Side-chain recognition between a nanobody and aspartate 1-decarboxylase

The target was aspartate 1-decarboxylase from Gynuella sunshinyii.

Target sequence: MLKAKLHQARVTHSMTDQEGACAIDGNLLDMAGLREYEQVHIYNLESGKRFITYVVRGEEGSNIISVNSADAHKTRVGDRIVICAYGYLKDKDLDGFKPRMLYLNTDNTVSHTSNSIPVKSS

Starting nanobody, numbered sequentially along the chain: QVQLVQSGGGLVQAGGSLRLSCAASVRLSSLSKMGWYRQAPGKQRELVADIYSNGRTVYADSGKGRFTISRDNAKNTVYLQMNRLKPEDTAVYYCHALDSNPYYKGAWGQGTQVTVSS

Co-folded model of the target and the binder:
């Protein structure tokens, strides 16, 4: 099940030499309900590339999104990405389950949040 | 510690132009991003424009087509050219920088008042 999404985050750092897979502002992690070291799927909207990594907690209030290590080859600073986290739920726990979705401004501040994706076309 | 020193700004008539400058105490290659933010009275600080280390620029809708961010690496300076200014552009403008190390804190400039009279 999708449990969290950060929509159109901007990559602030792309660092092959930096450990820490994907460093994300700790406030964004808290709002999304993501723990450090959780697995995420990242979709690069500029290149169409996707990859799987884990998150590490960045400085709260920094607004950073840093793609580190080997995955840095799949992003450039300023790229728009979608960060998705998934969880396993038992069938009995699916009732009332809603993902936490953060929709980000161009500076990685939160524009708004949602628990559903609208299916209506633009 | 990165220090950002802003210059420019002031009072201008609607339709006029201003250029803001922000000089960094370090080489721009030591920064991942520099940008301009603004805050009008009673409003939240909002992004105006960013320029990334690779030269990529991002603009907020409010100034798109009127504002241009640029840099001069030799002078360690970033500029915001503001054209066709409107009274709604009246705000304190802040320069911001992110360090090239994602774990280091960024820096803010001191702020510069821009006032656009009708």
């Amino acid at each position: 099940m999708l449990k969290a999404k950060l929509h159109q985050a901007r990559v602030t750092h792309s660092m092959t030499d930096q450990e820490g897979a994907c460093a994300i502002d700790g406030n964004l992690l808290d709002m999304a309900g993501l723990r450090e070291y959780e697995q995420v799927h990242i979709y690069n909207l500029e290149s169409g590339k996707r990859f799987i990594t884990y998150v590490v907690r960045g400085e709260e209030g920094s607004n950073i999104i840093s793609v580190n290590s080997a995955d840095a080859h799949k992003t450039r600073v300023g790229d728009r990405i979608v960060i998705c986290a998934y969880g396993y739920l038992k069938d009995k726990d699916l009732d009332g389950f809603k993902p936490r979705m953060l929709y980000l401004n161009t500076d990685n501040t939160v524009s708004h949040t949602s628990n559903s994706i609208p299916v209506k076309s633009s | 510690q990165v220090q950002l020193v802003q210059s420019g700004g002031g009072l201008v008539q609607a339709g006029g132009s201003l250029r803001l400058s922000c000089a960094a105490s370090v080489r721009l290659s030591s920064l991942s991003k520099m940008g301009w933010y603004r805050q009008a009275p009673g409003k939240q600080r909002e992004l105006v424009a960013d320029i990334y280390s690779n030269g990529r620029t991002v603009y907020a809708d409010s100034g798109k087509g009127r504002f241009t961010i640029s840099r001069d690496n030799a002078k360690n300076t970033v500029y915001l050219q503001m054209n066709r200014l409107k009274p709604e552009d009246t705000a304190v403008y802040y320069c911001h920088a992110l360090d090239s190390n994602p774990y280091y804190k960024g820096a803010w400039g001191q702020g510069t008042q821009v006032t656009v009279s009708s």

All structures and effects were computed rather than measured, by comparing the predicted interfaces of successive designs.

Round 1 made the substitutions Arg56Pro/Val58Asp/Pro102Thr/Tyr103Trp in the starting binder, the first template. In CDR2, Arg56 formed a salt bridge with target Asp79 and a hydrogen bond to the backbone of Val77, while Val58 lay against target Arg10 and Thr106. In CDR3, Pro102 met target His13 and Ser66, and Tyr103 met target Gln18 and Ala23. Predicted binding fell sharply, and the template was kept. The variant had no reliable pose. Proline could supply neither of the arginine's polar bonds, but any of the substitutions might have contributed.

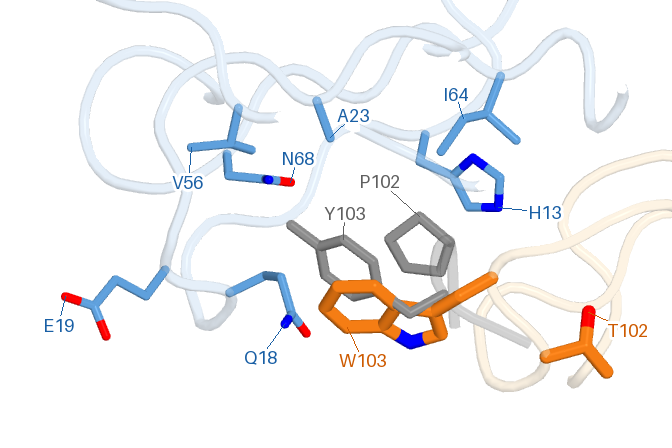
Tyr103Trp and Pro102Thr laid onto the template's pose near target His13, Gln18 and Ala23, with old side chains gray, new ones orange and target residues blue. Here and below, any dashes link polar atoms that lie close in one sampled model; the text goes by what most predictions agree on, which may be fewer bonds.

Round 2 introduced Ser100Asn/Asn101Gly in CDR3, where both old residues grazed target His13 and Ser100 also brushed Met15. The pair appeared to help modelled binding, and the variant became the template. The new residues remained peripheral, but their neighbors shifted. Binder Tyr104 gained packing on target His13 and Met15, and binder Pro102 traded its packing for a backbone hydrogen bond to target Gln18, which binder Tyr103 ceased to touch. The benefit probably came indirectly, through the shape of the loop.

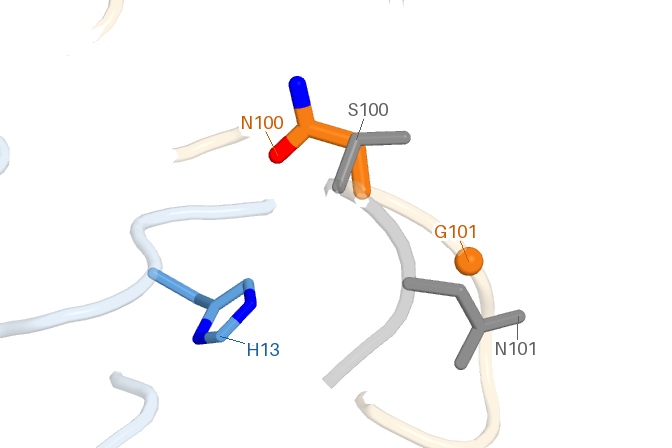
Ser100Asn and Asn101Gly beside target His13.

Round 3 tried Leu98Phe/Pro102Trp in CDR3. Leu98 rested on target Thr12, His13 and Ile64, and Pro102 made the backbone bond to target Gln18. Applied to this template, the pair was predicted to be highly detrimental and was discarded. No convincing complex emerged. Aromatic rings may have crowded the site, and removing proline may have loosened the loop.

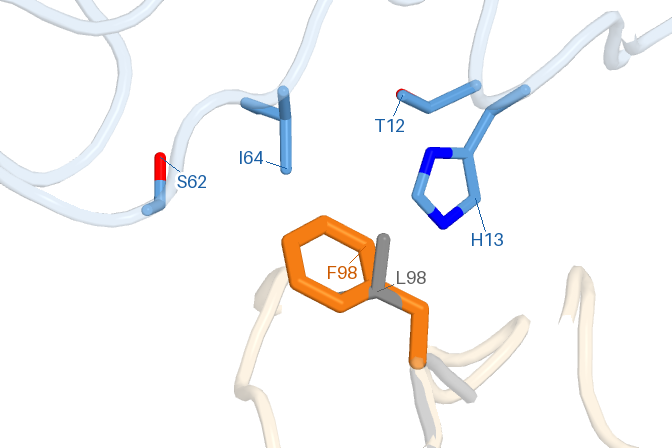
Leu98Phe on the template's pose, with target Thr12, His13 and Ile64.

Round 4 combined Ser32Tyr/Tyr52Phe/Arg56Ser/Pro102Asp. Ser32 in CDR1 hydrogen-bonded to the backbone of target Thr12 and touched His13. Tyr52 in CDR2 covered target Val77 and Gly78, whose backbone Arg56 bonded alongside its salt bridge, and Pro102 held target Gln18. Computed binding was greatly reduced, so the template stood. The binder could not be placed with confidence. Serine was presumably too short to do the arginine's work, and tyrosine may have been too large for position 32.

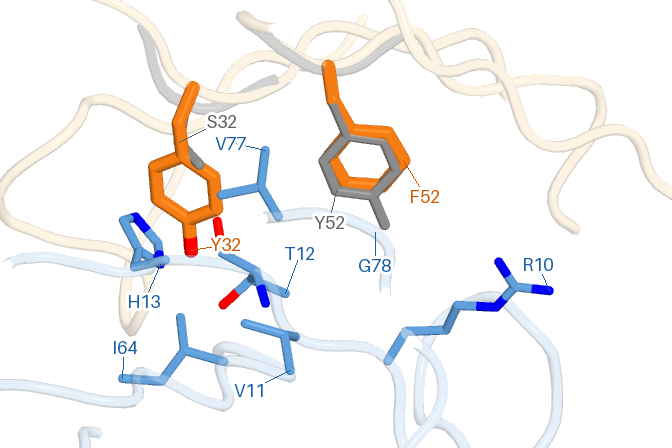
Ser32Tyr and Tyr52Phe on the template's pose, near target Thr12, His13, Val77 and Gly78.

Round 5 tested Arg56Tyr/Leu98Tyr, replacing the partner of target Asp79 and the leucine on target Thr12, His13 and Ile64. In the model this seemed to hurt binding badly, and neither substitution was kept. The pose was uncertain. Tyrosine can donate a hydrogen bond but has no positive charge to offer a carboxylate, and its rigid ring is a poor copy of a branched leucine.

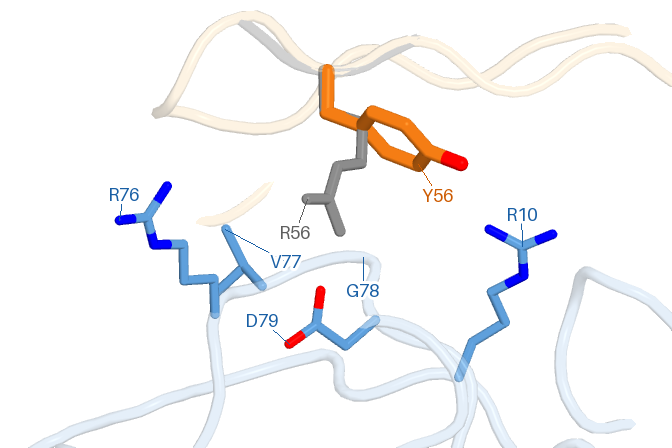
Arg56Tyr on the template's pose, beside target Arg76, Val77, Gly78 and Asp79.

Round 6 made Arg56Lys/Asp99Tyr. Arg56 engaged target Val77, Gly78 and Asp79, while Asp99 in CDR3 bonded to target His13 through its backbone. The pair was predicted to be very unfavorable and was dropped. No dependable pose was found. Lysine preserves the charge but lacks the flat guanidinium group that can donate several hydrogen bonds at once. That may have mattered, although the new tyrosine could also have been responsible.

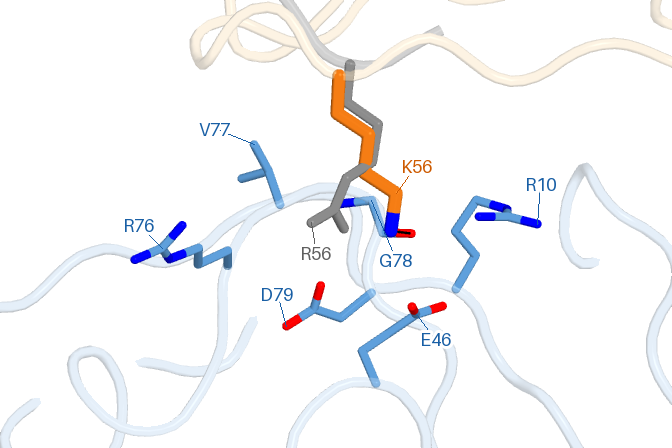
Arg56Lys near target Arg76, Val77, Gly78 and Asp79.

Round 7 introduced Ser30Gly/Asp99Pro. Ser30 in CDR1 had no consistent partner, and Asp99 made the backbone bond to target His13. Predicted binding was reduced, and the template remained. Gly30 was likewise unengaged and Pro99 preserved the bond, but binder Pro102 lost its bond to target Gln18 and binder Tyr104 lost contact with target Met15 and Ala23. Altered backbone flexibility at either position may have unsettled CDR3.

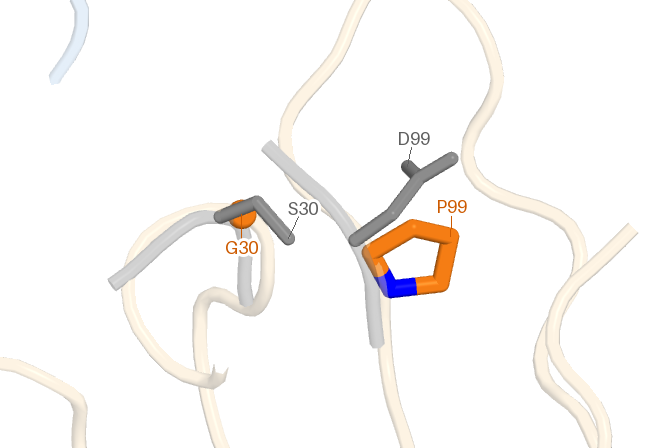
Asp99Pro and Ser30Gly, with no target residue near enough to be drawn.

Round 8 tried Ser53Tyr/Leu98Arg. Ser53 in CDR2 only skimmed target Val77, whereas Leu98 sat against target Thr12, His13 and Ile64. The pair looked severely damaging to modelled binding and was set aside. The complex was poorly defined. Arginine would put a charge on a partly nonpolar patch, and this further replacement of Leu98 suggested a preference for a compact aliphatic group, though it was never changed alone.

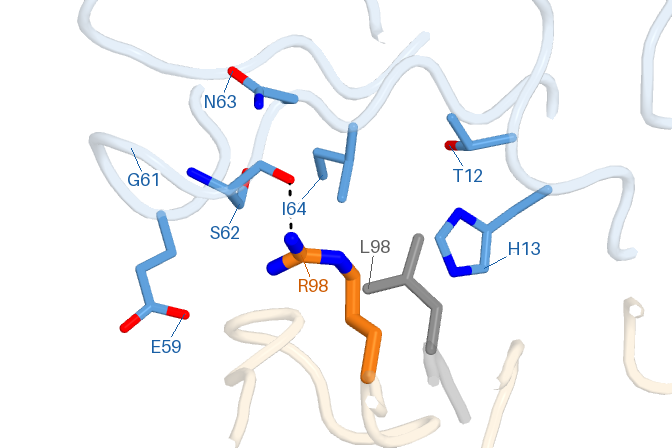
Leu98Arg among target Thr12, His13, Glu59 and Ile64.

Round 9 tested Pro102Val/Tyr104Leu in CDR3. Pro102 bonded to target Gln18, and Tyr104 spread across target His13, Met15, Ala23, Ile64 and Ser66 while hydrogen-bonding to Asn68. These substitutions were predicted to be strongly detrimental, leaving the template in place. No trustworthy pose resulted. Leucine has neither the broad face nor the hydroxyl of tyrosine, so hydrophobicity alone was perhaps insufficient.

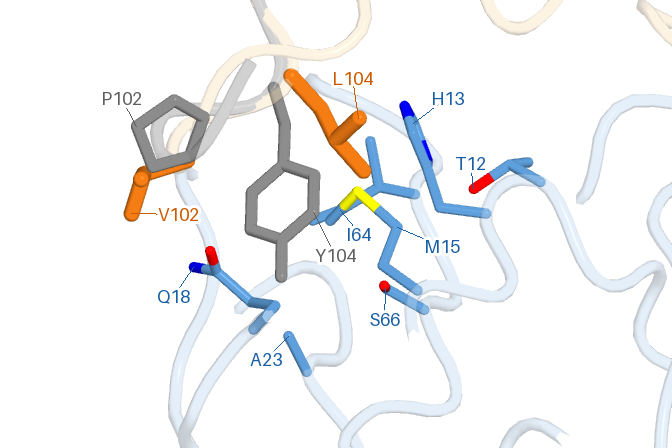
Tyr104Leu and Pro102Val on the template's pose, near target His13, Met15, Gln18 and Ile64.

Round 10 made Ser53Thr/Asn100Thr at the margins, where Ser53 brushed target Val77 and Asn100 brushed target His13 and Met15. Computed binding dropped steeply, and the variant was not adopted. Thr53 had no lasting contact, and Thr100 touched the target as lightly as before. Backbone hydrogen bonds were lost between binder Arg56 and target Gly78, and between binder Pro102 and target Gln18. Branching next to the backbone may have strained the loops, but the contacts hardly explained so large an effect.

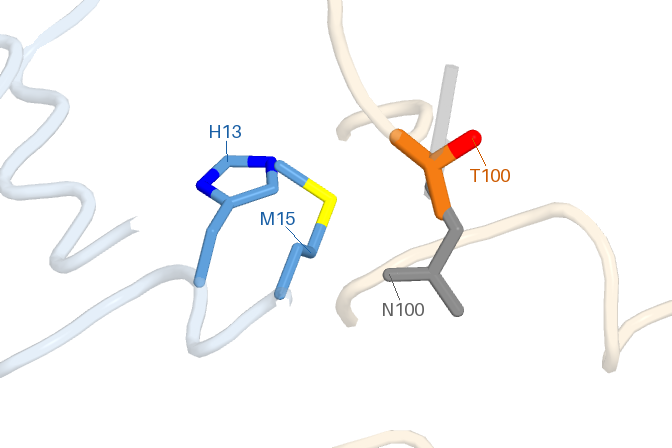
Asn100Thr beside target His13 and Met15.

Round 11 introduced Ser32Glu/Arg56Lys. Ser32 bonded to the backbone of target Thr12, and Arg56 to target Val77, Gly78 and Asp79. The pair seemed very harmful to predicted binding and was rejected. The binder found no secure placement. A second setback with lysine hinted that charge alone was not enough at position 56, though glutamate could equally have disrupted the serine's close approach to the target backbone.

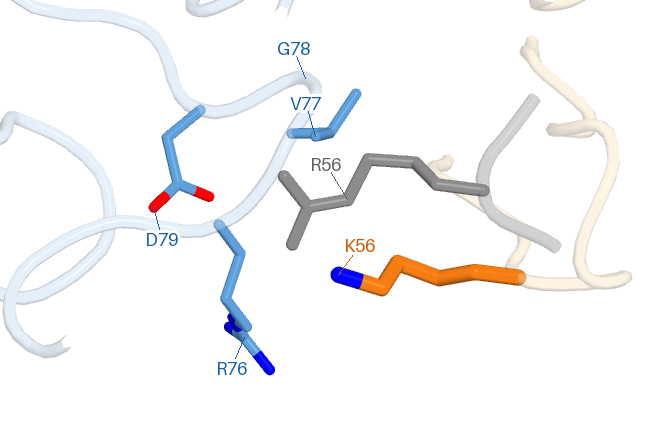
Arg56Lys with target Arg76, Val77, Gly78 and Asp79.

Round 12 combined Ser32Gly/Tyr52Phe/Arg56Ile/Tyr104Ser. Ser32 contacted target Thr12 and His13, Tyr52 and Arg56 shared the target's Val77 and Gly78, and Tyr104 covered the target patch around Met15 and Ile64. The set was predicted to weaken binding greatly, and the template was retained. No credible pose was obtained. With the serine hydroxyl, the arginine charge and a broadly packed ring removed together, little could be inferred about Phe52.

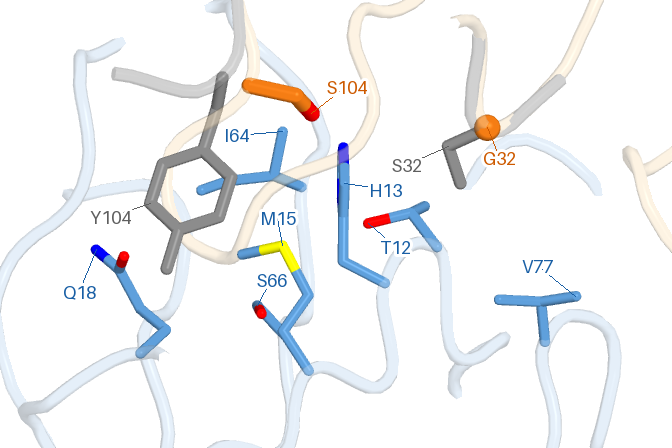
Tyr104Ser and Ser32Gly on the template's pose, near target Thr12, His13, Met15 and Ile64.

Round 13 tried Asn100Ser/Pro102Trp. Asn100 lightly touched target His13 and Met15, and Pro102 bonded to target Gln18. Modelled binding was much reduced, so the template was unchanged. The pose was again unresolved. Because the starting binder had accommodated Ser100, the tryptophan was the likelier cause, perhaps through its bulk or the loss of proline's backbone restraint.

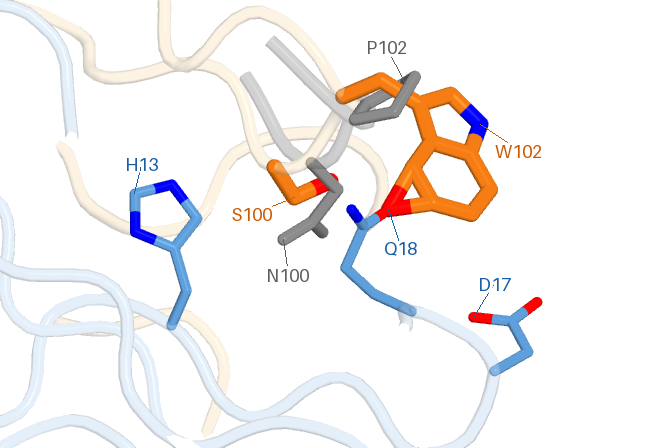
Pro102Trp and Asn100Ser near target His13, Asp17 and Gln18.

Round 14 tested Ser32Asn/Lys33Glu/Arg56Trp/Asn100Asp. Ser32 bonded to target Thr12, which Lys33 in CDR1 grazed; Arg56 paired with target Asp79, and Asn100 skirted target His13 and Met15. The combination appeared to impair predicted binding severely and was abandoned. It gave no well-defined complex. Tryptophan could not replace the salt bridge, and the binder's marked shift toward negative charge may have added to the cost.

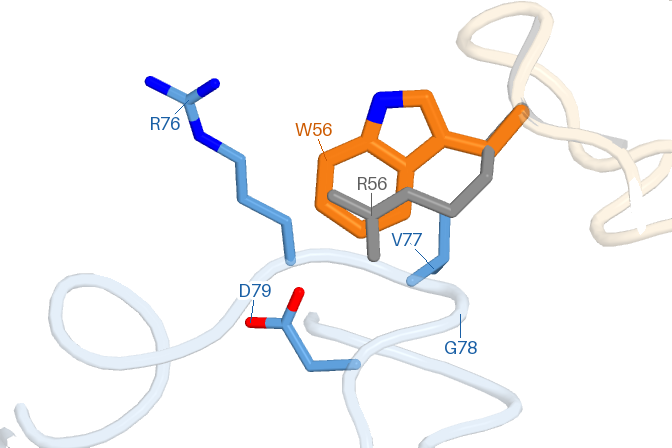
Arg56Trp on the template's pose, beside target Arg76, Val77, Gly78 and Asp79.

Round 15 made Asn54Asp/Val58Ile/Gly101Leu/Tyr104Asn. Asn54 in CDR2 touched target Val77 and bonded to its backbone, Val58 met target Arg10 and Thr106, Gly101 brushed target Met15, and Tyr104 lay across the patch leading to target Asn68. The set was predicted to be highly detrimental and was not carried forward. Its pose could not be established. Asparagine at position 104 would leave much of the tyrosine's footprint uncovered, one plausible cause among several.

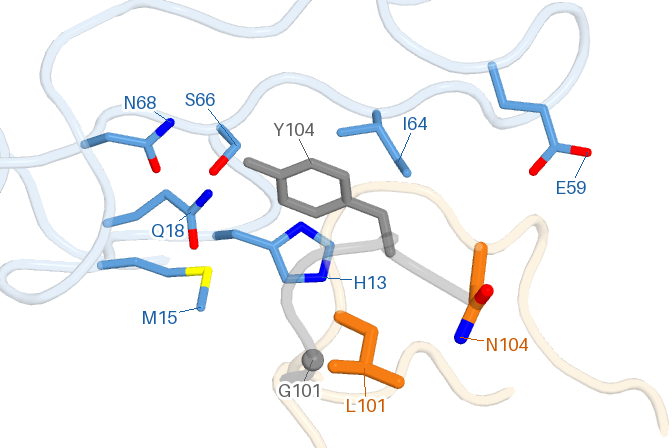
Tyr104Asn and Gly101Leu near target His13, Met15, Ile64 and Asn68.

Round 16 introduced Tyr52Phe/Val58Trp in CDR2. Tyr52 rested on target Val77 and Gly78, and Val58 on target Arg10 and Thr106. Predicted binding improved, and this variant became the template. Phe52 kept the old contacts and added target Arg10 and Thr12, while Trp58 lay on Thr106 alone. Salt bridges formed from binder Asp50 to target Arg10 and from binder Lys105 to target Glu59, although binder Lys33 now sat near the like charge of Arg10. Binder Leu47 left target Thr106, and binder Arg56 lost its bond to target Gly78. Repacking around Arg10 probably outweighed these costs, and the earlier setbacks involving Phe52 likely arose from its companion substitutions.

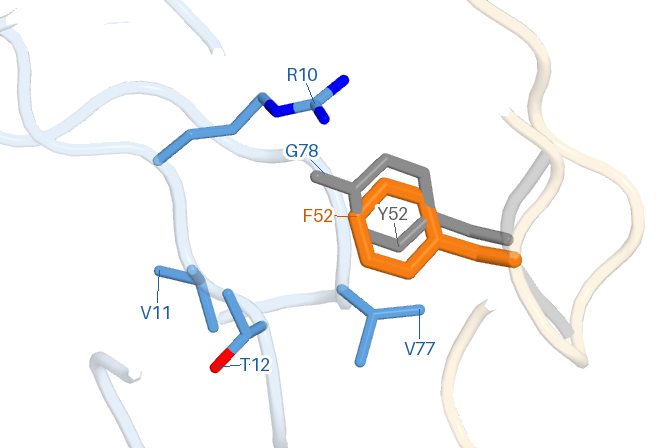
Tyr52Phe among target Arg10, Thr12, Val77 and Gly78.

Round 17 tried Asn54Asp/Tyr104Arg. Asn54 now simply leaned on target Val77, and Tyr104 covered its patch with hydrogen bonds to target Ser66 and Asn68. The pair seemed to hurt computed binding greatly, and the template stayed. No reliable arrangement emerged. Both substitutions brought charge to partly nonpolar surfaces, where shedding water may have cost more than any new bond repaid.

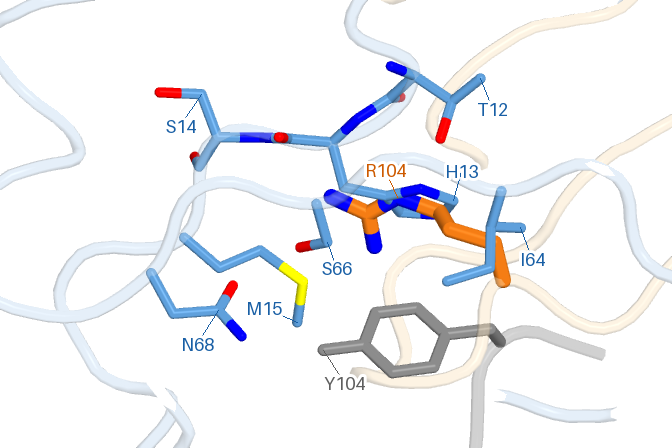
Tyr104Arg on the template's pose, near target His13, Met15, Ile64, Ser66 and Asn68.

Round 18 combined Lys33Leu/Asn54Ile/Asp99Pro/Gly101Asn. Lys33 lay near the positive charge of target Arg10, Asn54 touched target Val77, Asp99 made the backbone bond to target His13, and Gly101 grazed target Met15. The set was predicted to be beneficial and was adopted. Leu33 only brushed Arg10, Ile54 packed against Val77, Pro99 kept the backbone bond, and Asn101 skimmed target His13 and Gln18. In the binder's framework, Tyr37 gained a hydrogen bond to target Asp107 and Leu47 returned to target Thr106. Binder Pro102 exchanged its bond to target Gln18 for packing on His13, while binder Leu98 left target Ile64 and binder Tyr104 left target His13. Relief of charge repulsion and a nonpolar partner for Val77 were plausible gains, but no substitution was isolated. Pro99 had also appeared in a weaker design, so its value remained uncertain.

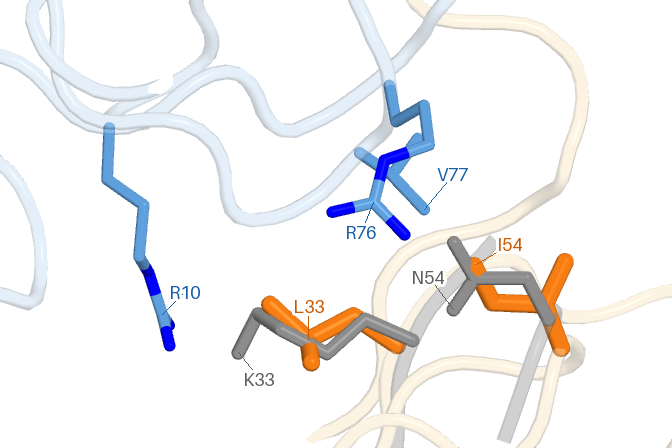
Asn54Ile and Lys33Leu with target Arg10, Arg76 and Val77.

The best design carried Lys33Leu/Tyr52Phe/Asn54Ile/Val58Trp/Asp99Pro/Ser100Asn, with position 101 restored to asparagine. It had a confidently modelled interface and was predicted to bind far better than the starting nanobody.

Final sequence: QVQLVQSGGGLVQAGGSLRLSCAASVRLSSLSLMGWYRQAPGKQRELVADIFSIGRTWYADSGKGRFTISRDNAKNTVYLQMNRLKPEDTAVYYCHALPNNPYYKGAWGQGTQVTVSS

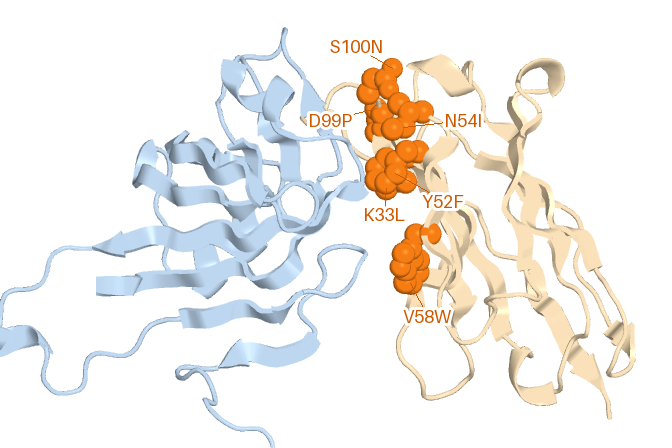
The final complex, with the target pale blue, the binder pale orange and side chains that differ from the start as orange spheres.

For this target, the predictions favored a CDR2 that combined nonpolar packing with well-placed charges. Binder Phe52 covered target Arg10, Thr12, Val77 and Gly78, with Ile54 on target Val77 and Trp58 on target Thr106. Binder Arg56 reached target Asp79 and the backbone of Val77 despite the nearby positive charge of Arg76. Target Arg10 was best met by binder Asp50, with a neutral side chain at position 33, and framework Tyr37 and Leu47 covered target Asp107.

Around target Thr12 and His13, the predictions favored a small hydrogen-bonding serine at binder position 32, an aliphatic leucine at 98, a backbone bond from 99 and proline at 102. Tyrosine was favored at 103, against target Gln18 and Ala23, and at 104, although the latter's contacts varied between templates. Every variant that replaced binder Ser32, Arg56, Leu98, Pro102 or Tyr104 fared far worse, though always alongside other substitutions. The predictions therefore argued against extra bulk at 32, 98 and 102, new charges at 54 and 104, and even lysine in place of Arg56, and for caution with loop residues that scarcely contact the target.